# Mutating a Minibinder Against a Sphingobium McjB Domain Protein

The target was the microcin J25-processing protein McjB C-terminal domain-containing protein from Sphingobium.

Target sequence: MLSLDLFGAPTARCGDGVVTLDFEADAYSCHYDPVDHGWEVGAEPRLPIWREPEAPDDRLEAGDRRLFMRAWCAALPSFFRKPIRSLMIEAMHLGQAPFRRSAASAHDLAARFERMNLYLPYRASCLLRAYALLHYLSYHGRSADWVIGVQLFPFRAHCWLAIDDMLIGERVHLIEDYVPIFRLRQS

Starting binder sequence: MARRFRARVGDVRIEVEAGEREVVARIRYPDGSVEEIIVLLYPDGRAAPDAIFRGRLAENAPSPLPGMDSPEAAARELLRQVAEALEERR

A model of the two together, with the target as the first chain:
Amino acid sequence: MLSLDLFGAPTARCGDGVVTLDFEADAYSCHYDPVDHGWEVGAEPRLPIWREPEAPDDRLEAGDRRLFMRAWCAALPSFFRKPIRSLMIEAMHLGQAPFRRSAASAHDLAARFERMNLYLPYRASCLLRAYALLHYLSYHGRSADWVIGVQLFPFRAHCWLAIDDMLIGERVHLIEDYVPIFRLRQS
Amino acid sequence: MARRFRARVGDVRIEVEAGEREVVARIRYPDGSVEEIIVLLYPDGRAAPDAIFRGRLAENAPSPLPGMDSPEAAARELLRQVAEALEERR
């Protein structure tokens, strides 16, 4: 898996192109760089095989709606005021928060979160949704890794949460063609 | 004076400016956020296959534009690709 490098410029190869994520510039750089591959042993890294929970329990418990709203109230001001690197640093701090651990698993909590999201009139970007979900998980004593993936031809970027190879609040078919370029570990 | 091309998709505004060294698309969302897509130009004015995407993960990014013969052609194609991507999202 990719290592944390918030102060560098992580890169990923996507076929005949290379993508660089520059947290300082808050930008991706993409360039065509076809590999001369006749006999090369440096085959492209295999894409991860992601999994999703088979039957997450999305039934709400007392207080879940309040914590849901708290998560969005905490996430929205920071998201629009801070660069992505600062959001990632805040996410590491959320993983260390001293909240009592819920009996519910992270994937059950994510299912509750997504169910409650259906009532919002606003469609959040993947980055905002992931950041808000991290807040919600932290209130239940849970955490997850924040993964950024890219694809090329055409360029697209997406992010999601994961624990090991288990997706948290995300579907395999939506992200299986993305190459991870950065992963914020919460271990 | 740089050439400029504009379009709207719903409440999202797109402006593409063809300059001497680069073509820049700016996508302005109703919430005030902005995404930028910068296509670099060779010295002879052809579009390079390199691009820079700024903003919140640039989910509306187009394909690289190799082989466009002029900044104006690259700007029109970039506008078309951005507008199409936004229409697909509704």
């Amino acid at each position: 898996m990719l290592s944390l490098d918030l102060f560098g410029a992580p890169t990923a190869r996507c076929g005949d192109g290379v993508v660089t994520l520059d947290f300082e510039a808050d930008a991706y750089s993409c360039h065509y760089d076809p590999v001369d591959h006749g006999w090369e042993v440096g085959a492209e890294p295999r894409l991860p095989i992601w999994r999703e929970p088979e039957a997450p329990d999305d039934r709400l418990e007392a207080g879940d709606r309040r914590l849901f709203m708290r998560a969005w109230c905490a996430a929205l001001p920071s998201f629009f005021r801070k660069p992505i690197r600062s959001l990632m640093i805040e996410a590491m701090h959320l993983g260390q928060a001293p909240f009592r651990r819920s009996a519910a698993s992270a994937h059950d909590l994510a299912a509750r979160f997504e169910r409650m999201n259906l009532y919002l009139p606003y469609r959040a970007s993947c980055l905002l949704r992931a950041y808000a979900l991290l807040h919600y998980l932290s209130y239940h004593g849970r955490s997850a890794d924040w993964v950024i993936g890219v694809q090329l031809f055409p360029f697209r970027a997406h992010c999601w949460l994961a624990i090991d190879d288990m997706l948290i609040g995300e579907r395999v078919h939506l992200i299986e063609d993305y190459v991870p370029i950065f992963r914020l570990r919460q271990s | 004076m740089a050439r400029r091309f504009r379009a709207r998709v719903g409440d999202v505004r797109i402006e593409v400016e063809a300059g001497e060294r680069e073509v820049v698309a700016r996508i302005r969302y109703p919430d005030g956020s902005v995404e930028e897509i910068i296509v670099l130009l060779y010295p002879d004015g052809r579009a390079a296959p390199d691009a820079i995407f700024r903003g919140r993960l640039a989910e509306n990014a187009p394909s690289p534009l190799p082989g466009m013969d002029s900044p104006e052609a690259a700007a029109r194609e970039l506008l078309r690709q951005v507008a199409e991507a936004l229409e697909e999202r509704r």

All structures and effects described here were predicted by computation, and none was tested experimentally.

## Round 1: A51S and F53Q

Predicted binding after A51S and F53Q was about the same. Both mutations put polar side chains in place of hydrophobic ones on the binder's fifth strand. Neither design could be placed reliably on the target, so there were no contacts to compare. The starting design remained the template, the best design so far and the basis for the next mutations.

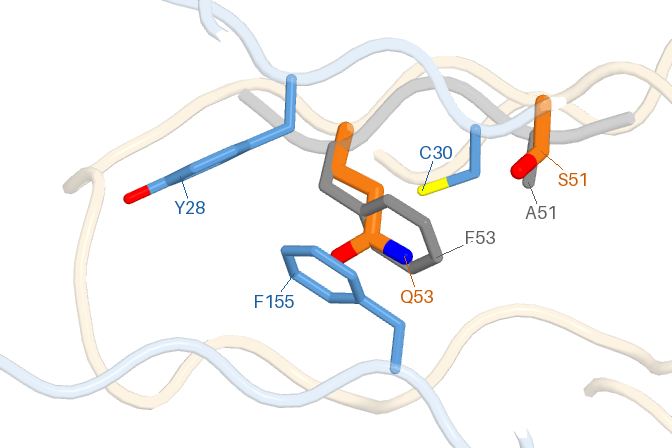
Binder mutations F53Q and A51S with target Y28, C30 and F155, showing old side chains in gray, new ones in orange and target residues in blue. Only one of the repeated predictions is pictured each time, with dashes for its possible hydrogen bonds; the description keeps to bonds found in a majority of the models.

## Round 2: P49L and R56M

The computed effect of P49L and R56M on binding was detrimental. In the binder's loops, a rigid proline and a positively charged arginine gave way to flexible hydrophobic residues. The binding position was still uncertain, leaving the decline unexplained, and both mutations were dropped.

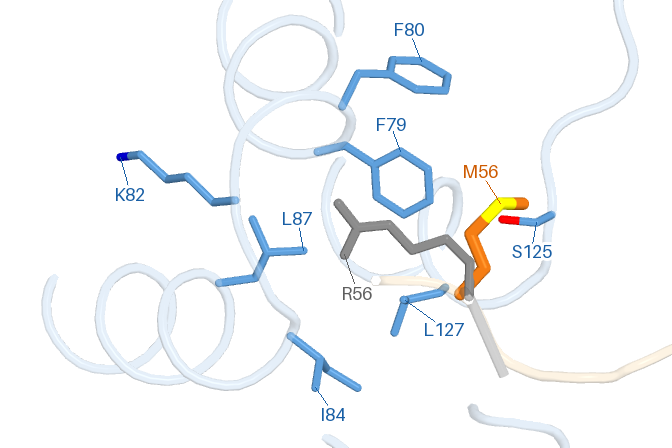
Binder mutation R56M with target residues including F79, K82, I84 and L127.

## Round 3: P49A, R56M and L57F

The P49A, R56M and L57F mutant looked like a step backward in predicted binding. These loop mutations again removed the proline and the charge, and also added an aromatic ring. R56M had now appeared in two setbacks, but never alone, and no dependable contacts pointed to a cause. The template was kept.

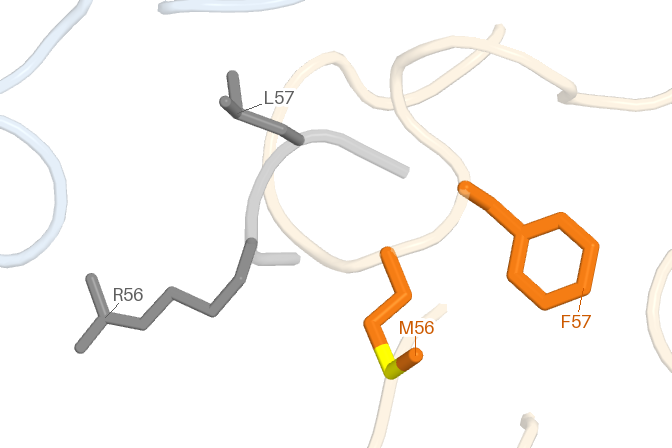
L57F and R56M, with the old binder laid onto the new pose and no target residue near enough to draw.

## Round 4: R54Y, L57R and E59D

Following R54Y, L57R and E59D, the binder was expected to hold the target less tightly. Its fifth strand exchanged a positive charge for an aromatic ring, while the following loop gained an arginine and had an acidic side chain shortened. No trustworthy complex emerged to explain the result, and the mutations were discarded.

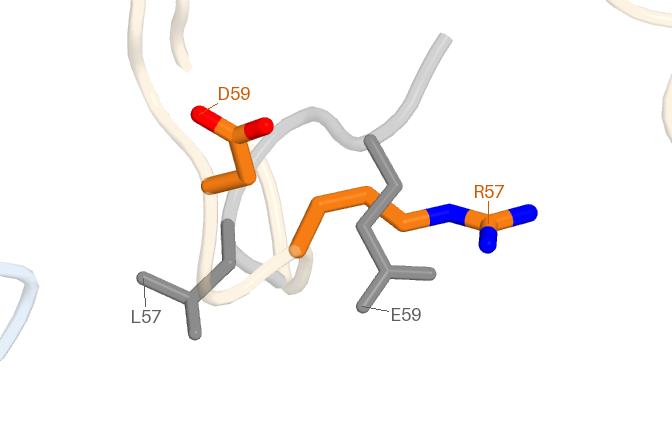
L57R and E59D, with the old binder superimposed on the new pose and the target too distant to show.

## Round 5: F53L and L57I

The F53L and L57I variant bound the target worse in the prediction. Both mutations preserved hydrophobic character but altered shape, removing a ring from the binder's strand and moving a branch point closer to the backbone in its loop. With the docking still unresolved, contacts offered no explanation. The template stood.

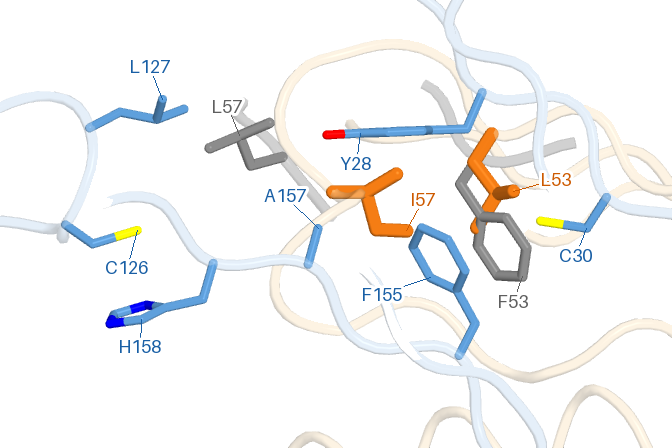
Binder mutations F53L and L57I with target residues including Y28, C30, F155 and A157.

## Round 6: P62V and M68A

Under P62V and M68A, the modelled interface became stronger. For the first time, the binder adopted a well-defined position on the target. Of the two loop residues, V62 lightly touched target F155, while A68 made no consistent contact.

Replacing proline frees the backbone and restores an amide hydrogen, which may have helped the loop settle against the target. Because the mutations came together, neither could take sole credit. Both entered the template.

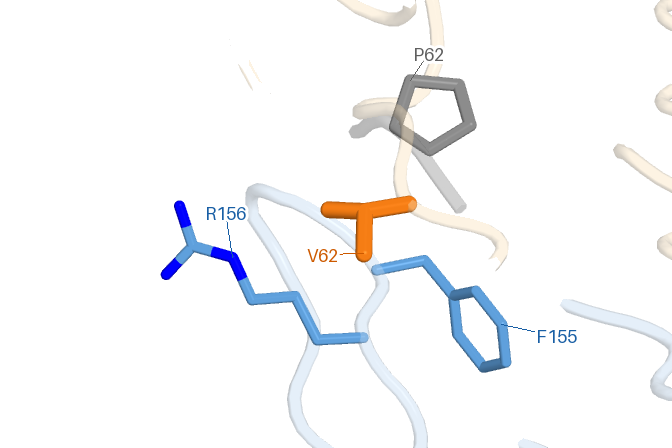
Binder mutation P62V with target F155 and R156, the old binder laid onto the new pose.

## Round 7: A51G and P64K

Predicted binding after A51G and P64K was greatly reduced. In the template, binder A51 formed a backbone hydrogen bond with target C30, and loop residue P64 grazed target F155. The mutant had no reliable placement. Glycine can make the same bond, but its flexibility may have destabilized the strand, while losing proline may have loosened the loop. Neither mutation was kept.

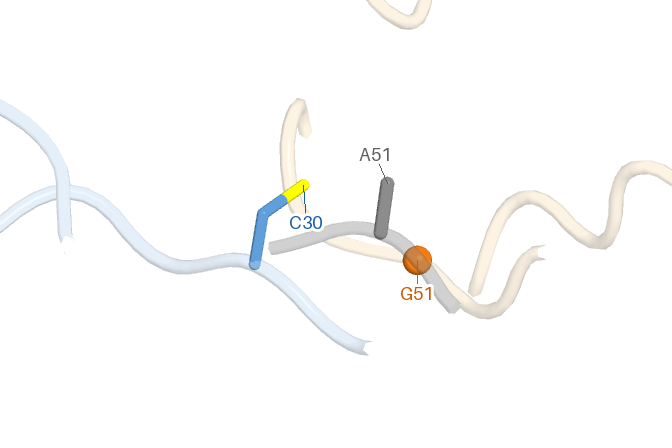
Binder mutation A51G with target C30.

## Round 8: R56E, L57Y and L65Q

The effect of R56E, L57Y and L65Q on computed binding was unfavorable. Binder R56 had donated a hydrogen bond to the backbone of target F79 and rested against F79 and I84. Binder L57 had packed against target Y28 and I84, and binder L65 had brushed target Y32 and F153.

None of the three new loop residues held a steady contact, and binder G55 lost its backbone bond to target D26. Glutamate cannot replace arginine as a donor, which plausibly contributed. New packing by binder S63, P64 and P66 against target F153, C30 and Y32, respectively, apparently did not compensate. The template was retained.

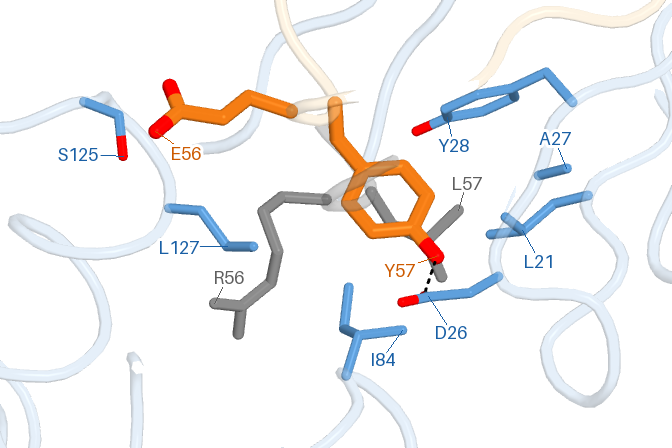
Binder mutations L57Y and R56E with target residues including D26, Y28, I84 and L127.

## Round 9: R54Y and V62T

The R54Y and V62T mutant looked like a large step backward in predicted affinity. Binder R54, on the strand, had only skimmed target A25, D26 and A27, as binder V62 had target F155, yet the defined binding position disappeared. Such light contacts explained little, although losing a positive charge near acidic target D26 may have mattered. The pair was rejected.

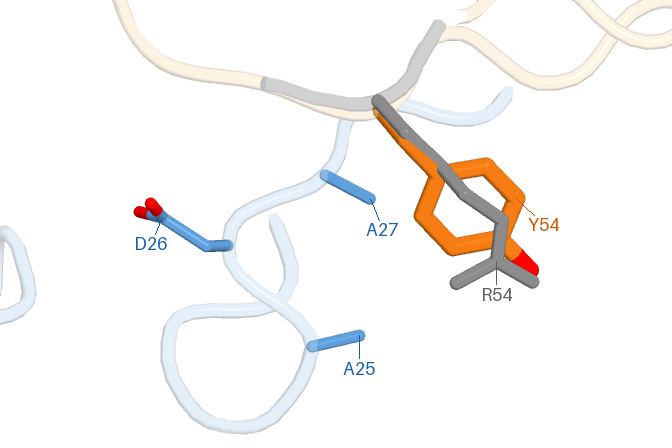
Binder mutation R54Y with target A25, D26 and A27.

## Round 10: F53R, S63P and A68L

Following F53R, S63P and A68L, the design was expected to bind far less tightly. Binder F53 had paired its backbone with target Y28 and packed against target Y28, C30 and F155. In the binder's loop, S63 had lightly touched target P154 and F155, and A68 had no regular partner.

The mutant could not be docked with confidence. Charged arginine probably suited the hydrophobic patch poorly, though proline could also have distorted the loop. The template was unchanged.

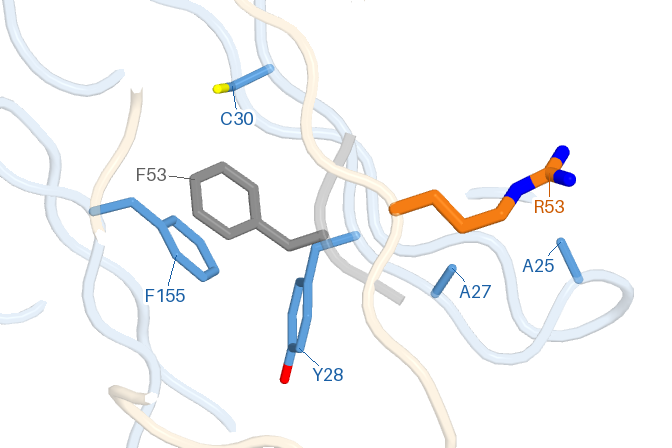
Binder mutation F53R with target A25, A27, Y28, C30 and F155.

## Round 11: F53L and L65V

The F53L and L65V variant was predicted to bind worse. Binder L53 preserved the backbone bond to target Y28 and the packing against Y28 and F155, but no longer packed against target C30. In the loop, binder V65 lost leucine's faint contacts with target Y32 and F153. Both smaller side chains seemed to cover less of the surface, and neither was adopted.

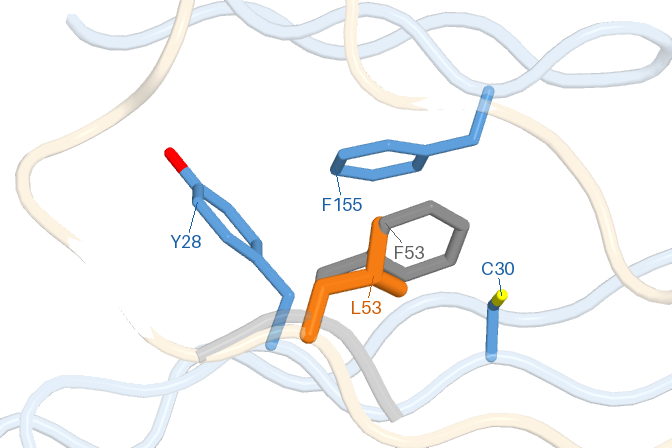
Binder mutation F53L with target Y28, C30 and F155.

## Round 12: R56E and L65V

Under R56E and L65V, the computed interface became weaker. The template had used R56 to hydrogen-bond to the backbone of target F79 and to lean on F79 and I84, whereas binder L65 made only marginal contacts. The mutant's placement was uncertain. Losing the donor at position 56 was again a plausible cause, but L65V had also featured in an earlier decline. Both were set aside.

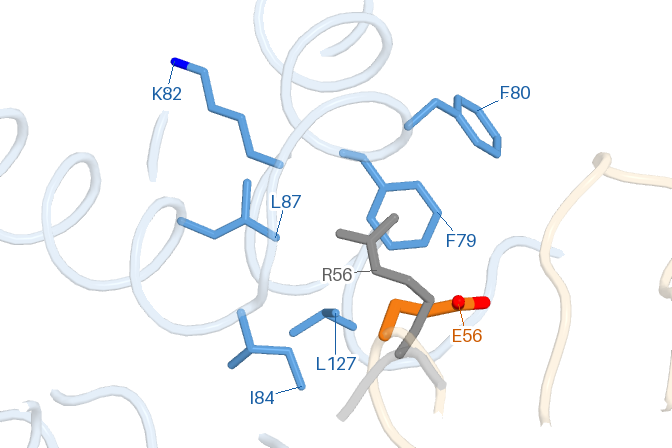
Binder mutation R56E with target residues including F79, K82, I84 and L127.

## Round 13: D50V and A51G

Modelled binding after D50V and A51G was sharply reduced. Binder D50 had hydrogen-bonded to and packed against target H31, beside the backbone bond from binder A51 to target C30. No dependable complex remained. Valine's side chain cannot form hydrogen bonds, and glycine may again have loosened the strand, but the two effects could not be separated. The template stood.

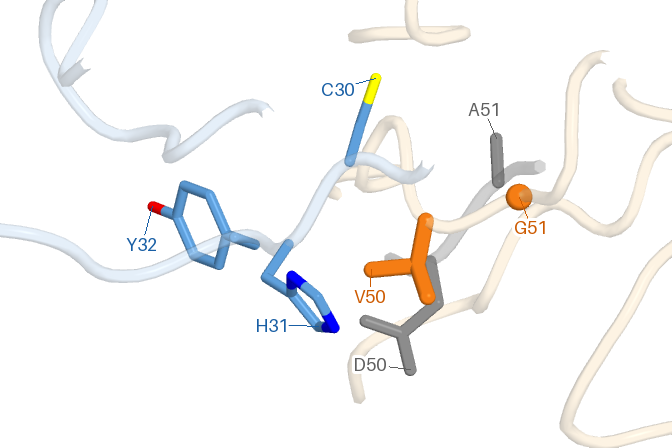
Binder mutations D50V and A51G with target C30, H31 and Y32.

## Round 14: F53M, R54Q and L57V

The predicted effect of F53M, R54Q and L57V on binding was strongly detrimental. The mutations removed the ring that lay against target Y28, C30 and F155, neutralized the charge near target D26, and shortened the side chain that met target Y28 and I84. The binder no longer had a clear position, perhaps because several neighboring supports weakened at once. All three were dropped.

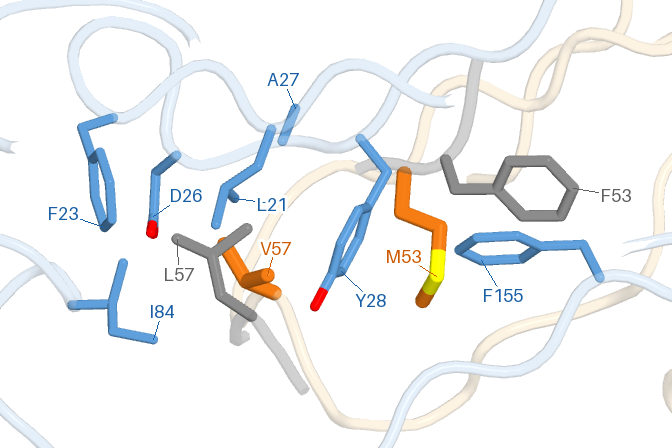
Binder mutations L57V and F53M with target residues including D26, Y28, I84 and F155.

## Round 15: L40P and A58V

The L40P and A58V mutant looked like a large improvement in predicted binding. Position 40, on the binder's fourth strand, had no stable target contact before or after. In the loop, binder A58 had grazed target Y28 and A157, whereas V58 grazed only A157. Elsewhere, binder P49 gained packing against target D33, and binder D50 lost its packing against target H31.

These small changes did not explain so large a gain. An adjustment of the binder's own fold was one possibility, even though proline usually disrupts strands. Both mutations joined the template.

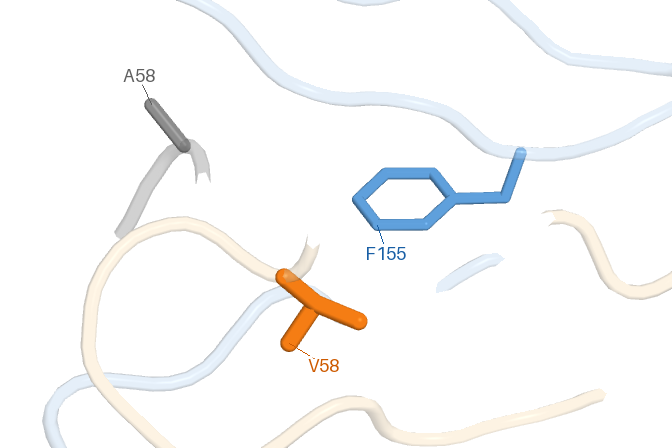
Binder mutation A58V with target F155, the old binder superimposed on the new pose.

## Round 16: R56K, L57F and A68M

Following R56K, L57F and A68M, the binder was expected to hold the target more tightly. Binder K56 preserved the hydrogen bonds that arginine made in this template to the backbones of target F79 and K82, and extended its packing from target F79 to I84 and L127. Binder F57 only brushed target Y28 and A157, where leucine had packed against Y28. The restored binder M68, like alanine, had no steady contact.

Lysine seemed the likeliest contributor, with its amino group donating to backbone carbonyls and its carbon chain meeting hydrophobic residues, but it was not tested alone. All three mutations were carried forward.

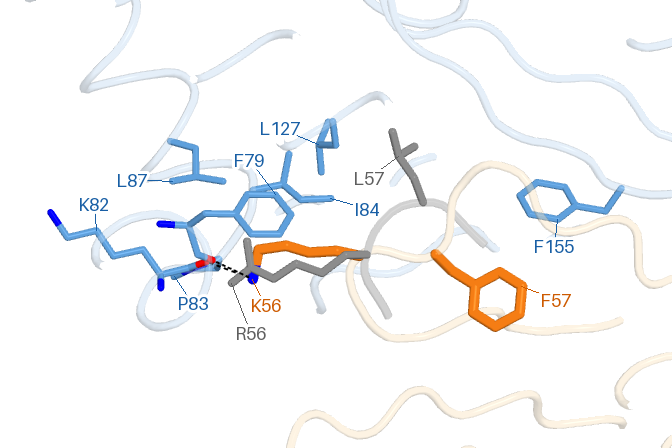
Binder mutations R56K and L57F with target residues including F79, K82, I84 and L127.

## Round 17: D50L and S63W

The D50L and S63W variant bound far worse in the prediction. Binder L50 packed against target H31 but lost aspartate's hydrogen bond to it. Binder W63 lay against target F153, replacing serine's light contacts with target Y32 and P154.

The binder also shifted, losing the backbone bond from its G55 to target D26 and the packing of its P49 and P64 against target D33 and Y32. The added bulk or the missing hydrogen bond may have displaced it. The template was kept.

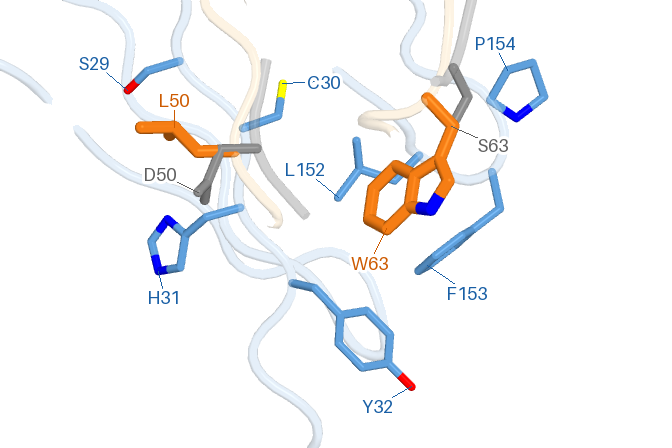
Binder mutations S63W and D50L with target residues including H31, Y32, F153 and P154.

## The final design and what the target favors

The best design came from round 16 and was predicted to bind far better than the start. It carried L40P, R56K, L57F, A58V and P62V, with position 68 back at its original methionine.

Final binder sequence: MARRFRARVGDVRIEVEAGEREVVARIRYPDGSVEEIIVPLYPDGRAAPDAIFRGKFVENAVSPLPGMDSPEAAARELLRQVAEALEERR

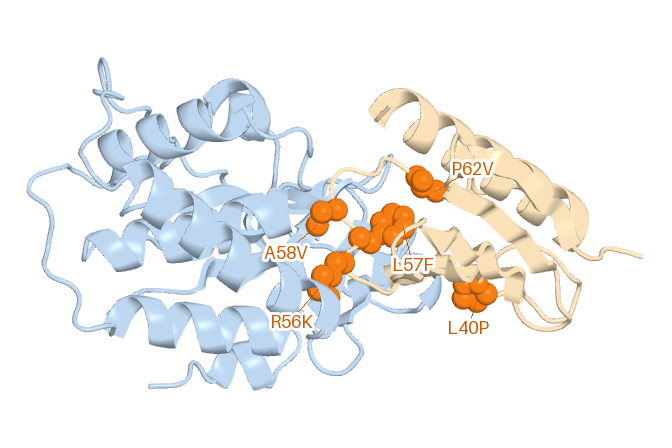
The final complex, with the target in pale blue, the binder in pale orange and side chains that differ from the start as orange spheres.

The predictions favored an interface built on backbone hydrogen bonds. In and around the fifth strand, binder P49, A51, F53 and G55 paired with target Y32, C30, Y28 and D26, respectively. In the following loop, binder E59 and V62 paired with target A157 and F155. Packing surrounded these bonds in the final complex: binder D31 met target F80, binder R54 met target A27, binder V58 met target C126 and A157, binder A61 met target P154 and R156, and binder P64 met target Y32.

Among binder side chains, the predictions favored an aromatic ring at 53 against target C30 and F155, and a hydrogen-bonding aspartate at 50 for target H31. At 56 they favored a long, positively charged donor that reached the backbones of target F79 and K82 while lying against I84 and L127. Valines at 58 and 62 and proline at 40 accompanied gains.

The predictions disfavored designs with glycine at 51, a hydrophobic residue at 50, a nonaromatic residue at 53, an uncharged residue at 54, glutamate at 56, or proline or tryptophan at 63. Because every round combined mutations, each of these preferences remained an inference.